Designing a minibinder for a Burkholderiales plasmid stabilization protein

Target sequence: MSFSLKVSPAVKQELEQAYNWYAERSDKAAQAFRDEVLAAFDLVAQHPDRFPLWDDLVRRCVLKHYPYSVYYSIDERVVNILAVGHNRRCAGYWKP

Starting binder: MSSSEREILRAVERLERALREILPRLSPEERRRFLERRREESRGAIRAIEASLSEREAEELAFALFLLSFAVDTMFARLFREIRR

Folding the sequences together gives this model.
């Protein structure tokens, strides 16, 4: 049973900026980045409790091939995508 | 990925293919204006869909609309990069 996903406009902008950064260097890298992000969204919607807690309520799904993580929370049957952020920028923000 | 998510991505791929068939027939000056107009039309259509939804429909379709908007915007970004070359 998949949870529904909510993605804020701010996260959409984060993704577009990251995508375009990769695309200026390699169209293949940008496509792979997009595909991996979308696969991560699908995975967190299917298995929302699979990934470790980053703090009390927020979970973190680290991407395999890109230095980004998907940060999300669970509210009833909704997964809220809170951030897709570069691991170095988010590391100082969340590390318990 | 759900079947509706796959359908969205395939629809954007078809749009991209159609645009790629047209672009070589246009002058370099015409290509930028053509893509700008198509992008604004696409963004406007998405905004119109969003404006027509009830609160319940907006919640149910939130991810689909996100995916559509993201795929369209990144497709245009790719096409704009290509015509600059």
């Amino acid at each position: 049973m998949s949870f529904s996903l909510k993605v804020s406009p701010a996260v959409k902008q984060e993704l577009e900026q990251a995508y375009n950064w990769y695309a200026e260097r390699s169209d293949k890298a940008a496509q792979a980045f997009r595909d991996e992000v979308l696969a991560a969204f699908d995975l967190v919607a299917q298995h929302p409790d699979r990934f470790p807690l980053w703090d009390d309520l927020v979970r973190r799904c680290v991407l395999k091939h890109y230095p980004y993580s998907v940060y999300y929370s669970i509210d009833e049957r909704v997964v809220n995508i809170l951030a897709v952020g570069h691991n170095r920028r988010c590391a100082g923000y969340w590390k318990p | 990925m759900s079947s509706s998510e796959r359908e969205i991505l395939r629809a954007v791929e078809r749009l991209e293919r159609a645009l790629r068939e047209i672009l070589p027939r246009l002058s370099p000056e015409e290509r930028r204006r053509f893509l700008e107009r198509r992008r604004e039309e696409s963004r406007g259509a998405i905004r119109a869909i969003e404006a027509s939804l009830s609160e319940r429909e907006a919640e149910e379709l939130a991810f689909a609309l996100f995916l559509l908007s993201f795929a369209v915007d990144t497709m245009f970004a790719r096409l704009f990069r290509e015509i600059r070359r």

Every structure and outcome here comes from a prediction model's view of the interface, and none was measured in a laboratory.

1. Q: What happens when the binder's third helix takes three changes: phenylalanine 70 to tryptophan, aspartate 73 to glutamine and alanine 77 to leucine? A: Computed binding goes down. In the starting design, Phe70 rests against the target's Leu15, Glu16 and Arg34, Asp73 forms a salt bridge with its Lys12, and Ala77 grazes its Asn20. Added bulk or lost charge could be responsible, but the candidate has no reliable pose to show which.

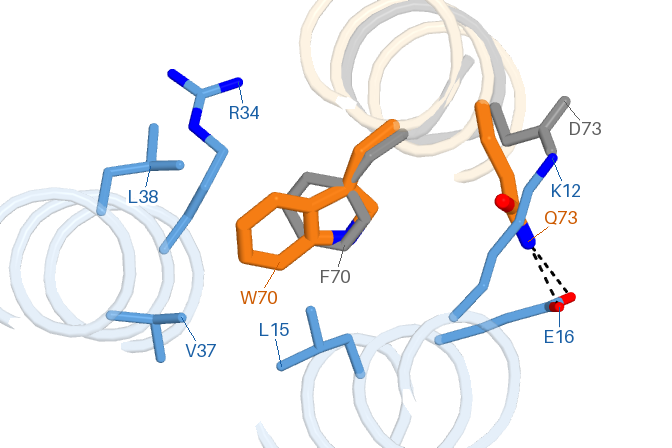
Phenylalanine 70 to tryptophan and aspartate 73 to glutamine near the target's Lys12, Leu15, Glu16 and Arg34, with old side chains gray, new ones orange and target residues blue. Throughout, dashed lines are the polar contacts of just the one model drawn; the description keeps to bonds found in a majority of the models.

2. Q: What about phenylalanine 70 to glutamate alone? A: This is predicted to weaken binding greatly. The model cannot place the candidate with confidence, but a negative charge is probably unwelcome beside the target's nonpolar Leu15 and acidic Glu16.

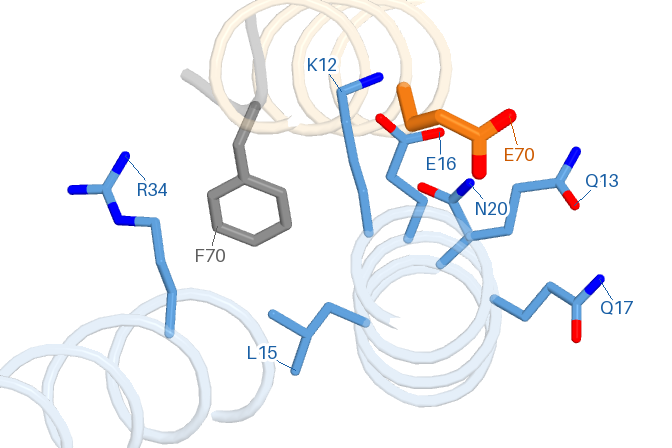
Glutamate replacing Phe70, laid onto the earlier pose near the target's Leu15, Glu16 and Arg34.

3. Q: How does aspartate 73 to alanine fare? A: The predicted effect is strongly negative. Alanine removes a possible repulsion from the target's Glu16, but also the salt bridge to its Lys12. The attraction seems to matter more.

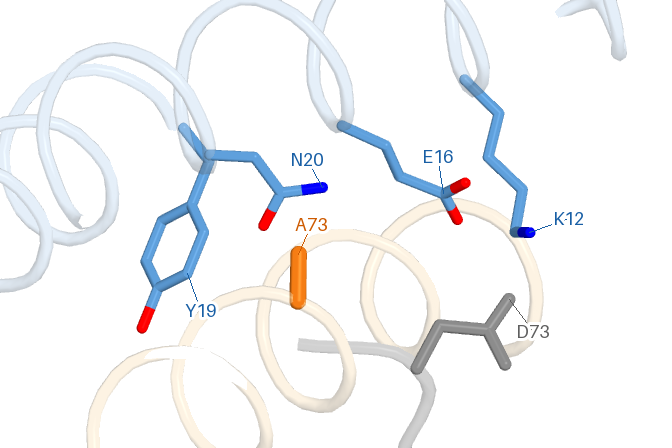
Alanine replacing Asp73, laid onto the earlier pose near the target's Lys12 and Glu16.

4. Q: What follows from phenylalanine 70 to asparagine with aspartate 73 to glutamate? A: Computed binding falls sharply. Glutamate keeps the charge that pairs with the target's Lys12 but lengthens its reach, while asparagine puts a polar group where a ring met its Leu15. Either could hurt.

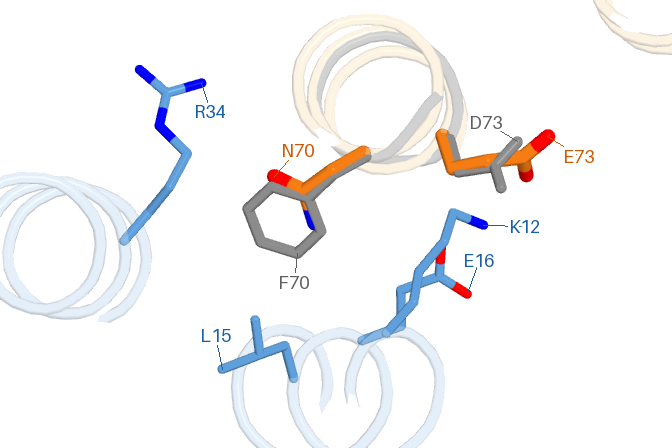
Asparagine and glutamate replacing Phe70 and Asp73, laid onto the earlier pose near the target's Lys12, Leu15 and Glu16.

5. Q: And serine 69 to aspartate with alanine 71 to glycine? A: The pair is predicted to be highly deleterious. Ser69 hydrogen-bonds to the target's Lys12, and aspartate might suit that partner in charge but not in geometry. Ala71 makes no lasting target contact, though glycine could loosen the helix.

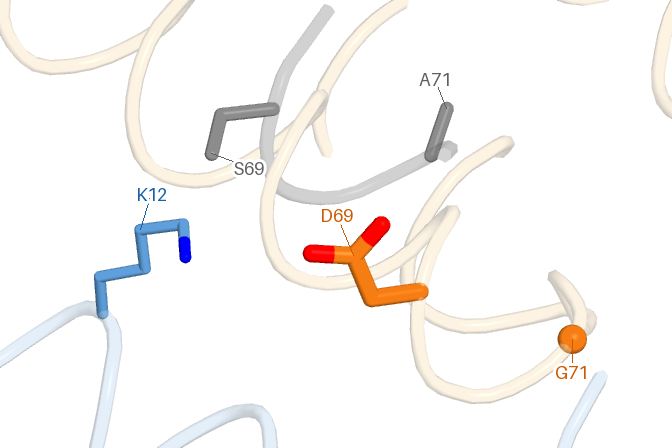
Aspartate and glycine replacing Ser69 and Ala71, laid onto the earlier pose with the target's Lys12.

6. Q: What does phenylalanine 70 to tyrosine do? A: By the model, the candidate is less likely to bind. The only addition is a hydroxyl, which may crowd the site by the target's Leu15 or lack a hydrogen-bond partner there. The pose is too uncertain to tell.

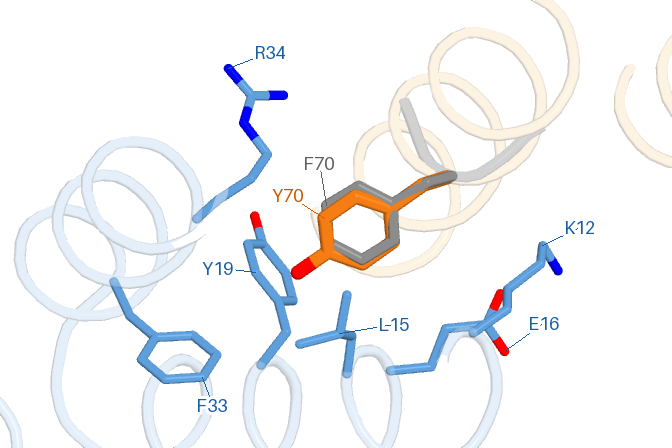
Phenylalanine 70 to tyrosine, near the target's Leu15, Glu16 and Arg34.

7. Q: How do phenylalanine 66 to histidine, leucine 67 to phenylalanine and arginine 81 to tyrosine work together? A: Computed binding drops steeply. In the current lead, Phe66 nestles among the target's Val7, Lys12, Leu15 and Phe41, Leu67 meets its Leu38, and Arg81 pairs with its Asp27. A more polar ring, extra bulk and a lost charge are all plausible causes.

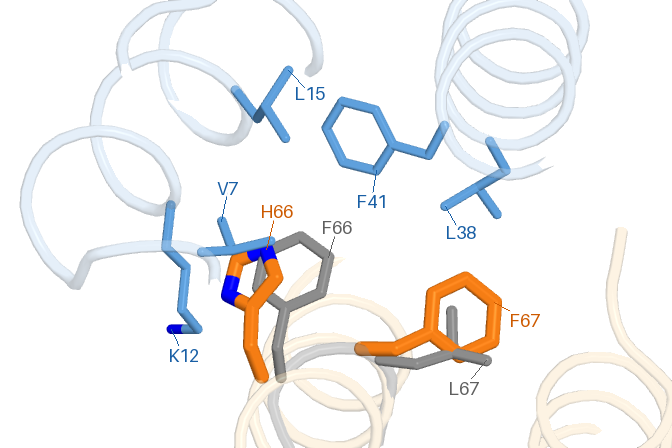
Histidine and phenylalanine replacing Phe66 and Leu67, laid onto the earlier pose near the target's Val7, Leu15, Leu38 and Phe41.

8. Q: What of serine 69 to leucine, phenylalanine 70 to arginine and glutamate 82 to phenylalanine? A: The predicted effect is very negative. Removing Glu82 could ease repulsion from the target's Asp27. However, leucine cannot keep serine's hydrogen bond, and arginine brings positive charge toward the target's Lys12 and Arg34.

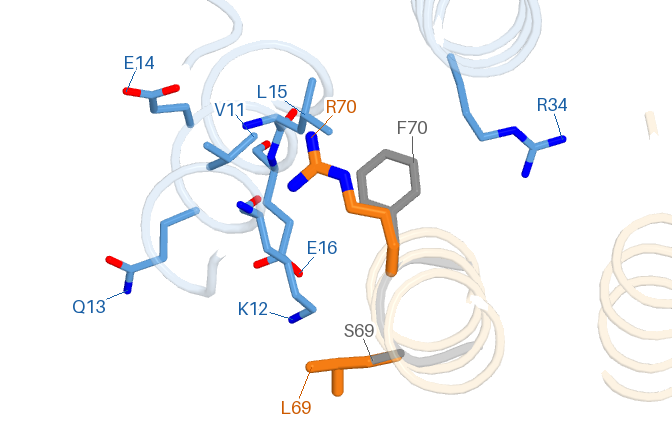
Leucine and arginine replacing Ser69 and Phe70, laid onto the earlier pose near the target's Lys12, Leu15 and Arg34.

9. Q: What results from leucine 67 to phenylalanine, phenylalanine 70 to tyrosine and threonine 74 to valine? A: The candidate is predicted to bind far more weakly. Tyr70 is already unfavorable alone. The larger ring by the target's Leu38, or the loss of threonine's hydroxyl by its Tyr19, may add to the cost.

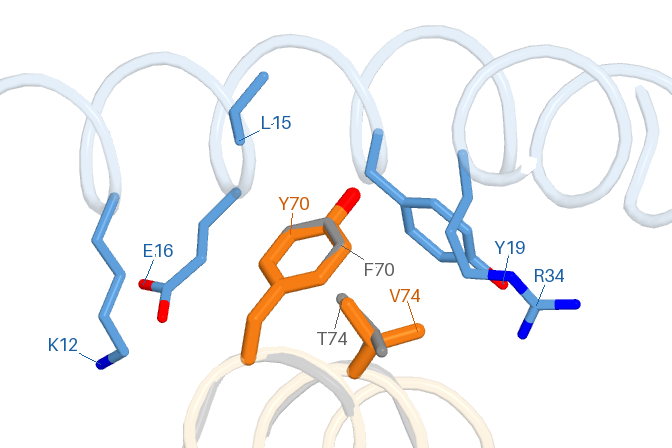
Phenylalanine 70 to tyrosine and threonine 74 to valine, near the target's Leu15, Tyr19 and Arg34.

10. Q: How does phenylalanine 63 to tryptophan with phenylalanine 66 to leucine turn out? A: Computed binding goes far down. Phe63 lies against the target's strand residues Leu5 and Val7 and shares its Phe41 with Phe66. Enlarging one ring while removing the other may spoil the fit on this hydrophobic patch.

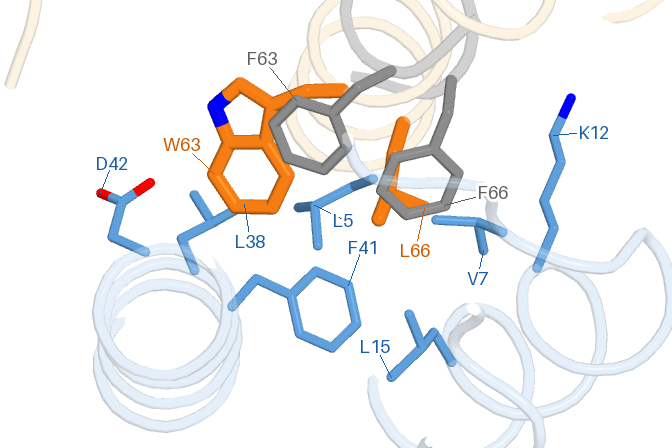
Phenylalanine 63 to tryptophan and phenylalanine 66 to leucine, near the target's Leu5, Val7 and Phe41.

11. Q: What is the effect of phenylalanine 66 to glutamine? A: It is predicted to be strongly deleterious. No dependable pose emerges, but a flexible, polar amide is probably a poor substitute for a ring among the target's Val7, Leu15 and Phe41.

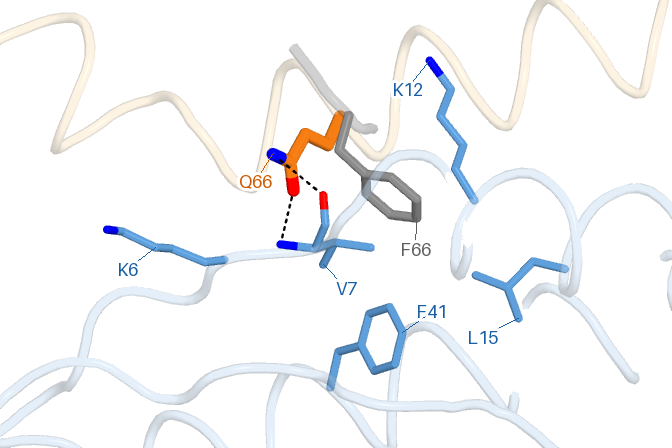
Phenylalanine 66 to glutamine, near the target's Val7, Leu15 and Phe41.

12. Q: And leucine 67 to tyrosine? A: The model finds binding much less likely. Leu67 sits against the target's Leu38, where a rigid ring may not fit. Both candidates carrying Phe67 agree with this, though they include other changes.

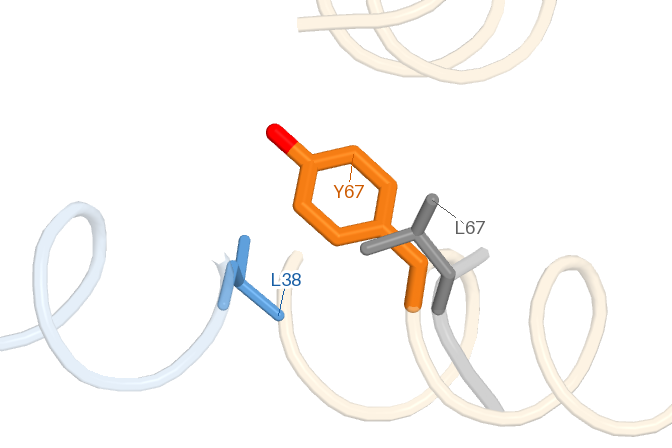
Leucine 67 to tyrosine, beside the target's Leu38.

13. Q: What does phenylalanine 66 to tryptophan do? A: It is predicted to strengthen binding. Trp66 touches the same target residues, Val7, Lys12, Leu15 and Phe41, and its broader ring may cover them more fully. Although Ser69 loses its hydrogen bond to the target's Lys12, this candidate becomes the current lead.

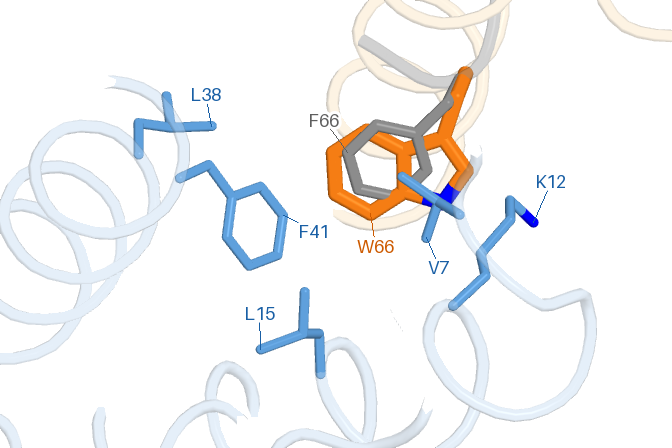
Phenylalanine 66 to tryptophan, among the target's Val7, Lys12, Leu15 and Phe41.

14. Q: What about leucine 9 to tryptophan in the first helix, with tryptophan 66 to phenylalanine and aspartate 73 to arginine? A: Computed binding declines sharply. Arg73 would face the target's Lys12 with a like charge where there was a salt bridge, making it a likely cause. Trp9 might also crowd the target's Arg34, which Leu9 touches.

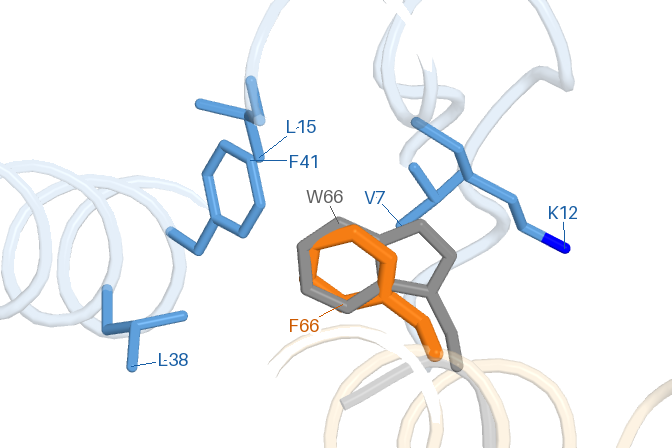
Tryptophan 66 to phenylalanine, near the target's Val7, Leu15 and Phe41.

15. Q: How do serine 54 to glycine, glutamate 55 to arginine and tryptophan 66 to phenylalanine fare? A: The set is predicted to be neutral, so the current lead stays. Positions 54 and 55, where a loop enters the third helix, hold no steady target contact, and Phe66 keeps tryptophan's partners. Either tryptophan's advantage is modest or the other changes offset its loss; the contacts do not say.

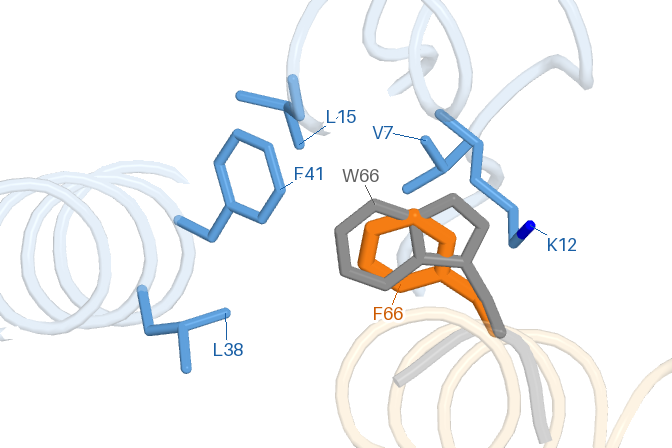
Tryptophan 66 to phenylalanine, among the target's Val7, Lys12, Leu15 and Phe41.

16. Q: What comes of serine 2 to arginine and glutamate 5 to arginine near the binder's N-terminus, plus phenylalanine 63 to tyrosine? A: Computed binding goes up, and all three are carried forward. Glu5 sat near the target's like-charged Asp42, whereas Arg5 forms a salt bridge with it and leans on its Leu38. That charge reversal is a plausible source of the gain, though it is not tested alone. Tyr63 keeps the old ring's partners, Arg2 makes no lasting contact, and Arg81 slips away from the target's Glu24.

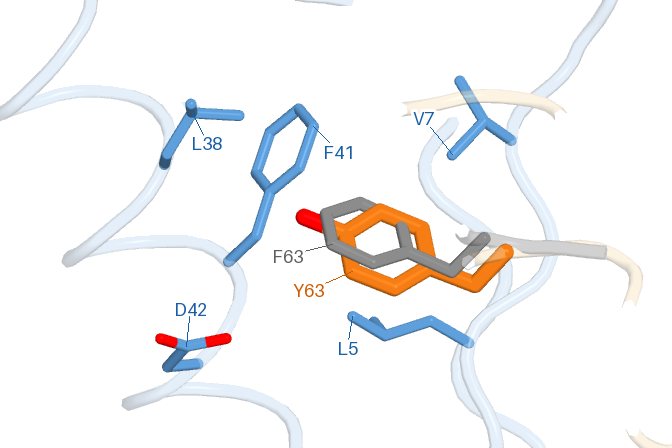
Phenylalanine 63 to tyrosine, near the target's Leu5, Val7 and Phe41.

17. Q: What happens with methionine 1 to valine and threonine 74 to leucine? A: The pair is predicted to be beneficial and joins the current lead. Thr74 touched only the target's Tyr19, while the longer, nonpolar Leu74 also reaches its Glu16 and Arg34. Ser69 regains its hydrogen bond to the target's Lys12. Position 1 has no steady contact before or after, so leucine is the likelier contributor.

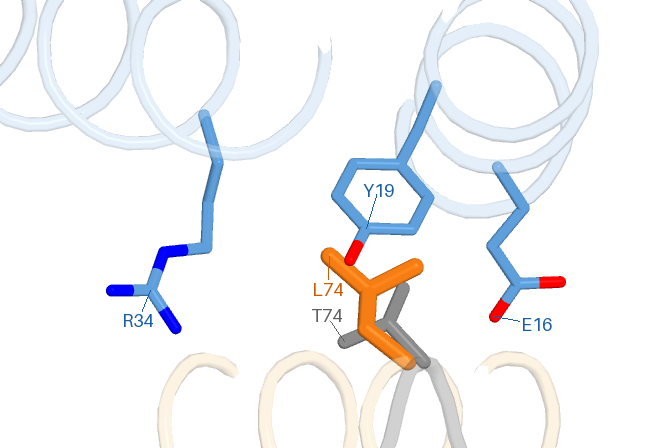
Threonine 74 to leucine, among the target's Glu16, Tyr19 and Arg34.

18. Q: How does phenylalanine 70 to valine compare? A: Computed binding is about unchanged, and the current lead is kept. Phe70 spans the target's Lys12, Leu15, Glu16, Arg34 and Leu38, but Val70 reaches only Lys12. Trp66 also loses touch with the target's Leu15, while Arg81 gains a salt bridge to its Asp27. That may compensate, but the contacts do not fully explain the tolerance.

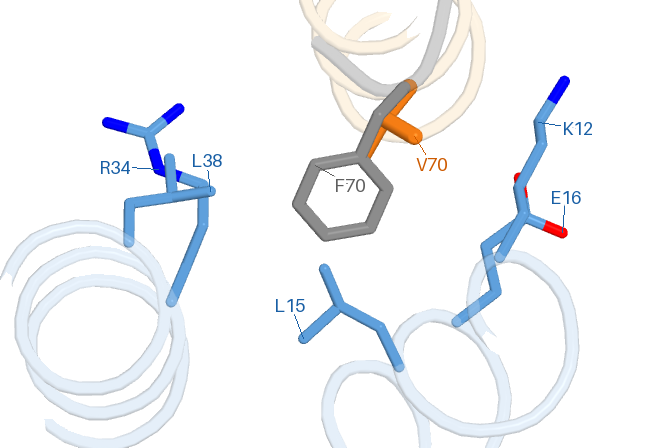
Phenylalanine 70 to valine, near the target's Lys12, Leu15, Glu16, Arg34 and Leu38.

The best design overall is candidate 17, with a confidently modelled interface and far stronger predicted binding than the start. It carries Val1, Arg2, Arg5, Tyr63, Trp66 and Leu74.

Final binder: VRSSRREILRAVERLERALREILPRLSPEERRRFLERRREESRGAIRAIEASLSEREAEELAYALWLLSFAVDLMFARLFREIRR

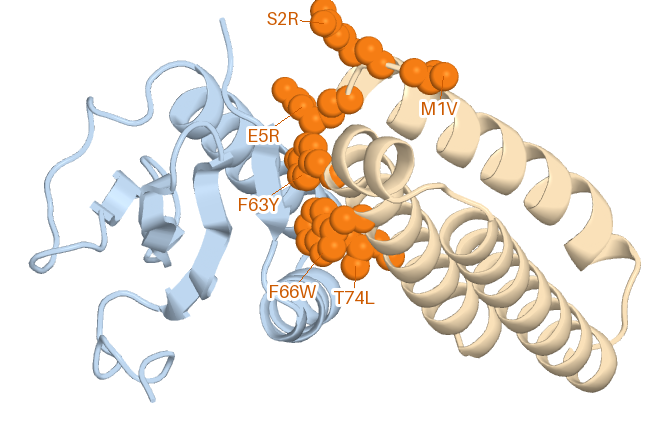
The final complex, with the target pale blue, the binder pale orange and side chains that differ from the start as orange spheres.

For this target, the predictions favor a helix that covers its hydrophobic patch at Leu5, Val7, Leu15, Leu38 and Phe41. On the binder, that means tyrosine or phenylalanine at 63, tryptophan or phenylalanine at 66 and leucine at 67. Position 70 prefers a nonpolar side chain: phenylalanine, or valine in the improved design. Leucine at 74 extends the packing around the target's Tyr19.

Around this core, the predictions favor Asp73 and Ser69 facing the target's Lys12, and Arg5 facing its Asp42. Support for Ser69, Arg5 and Leu74 comes only from combined changes. The model argues against glutamine at 66, an aromatic ring at 67, polar or charged groups at 70, and giving up the negative charge at 73.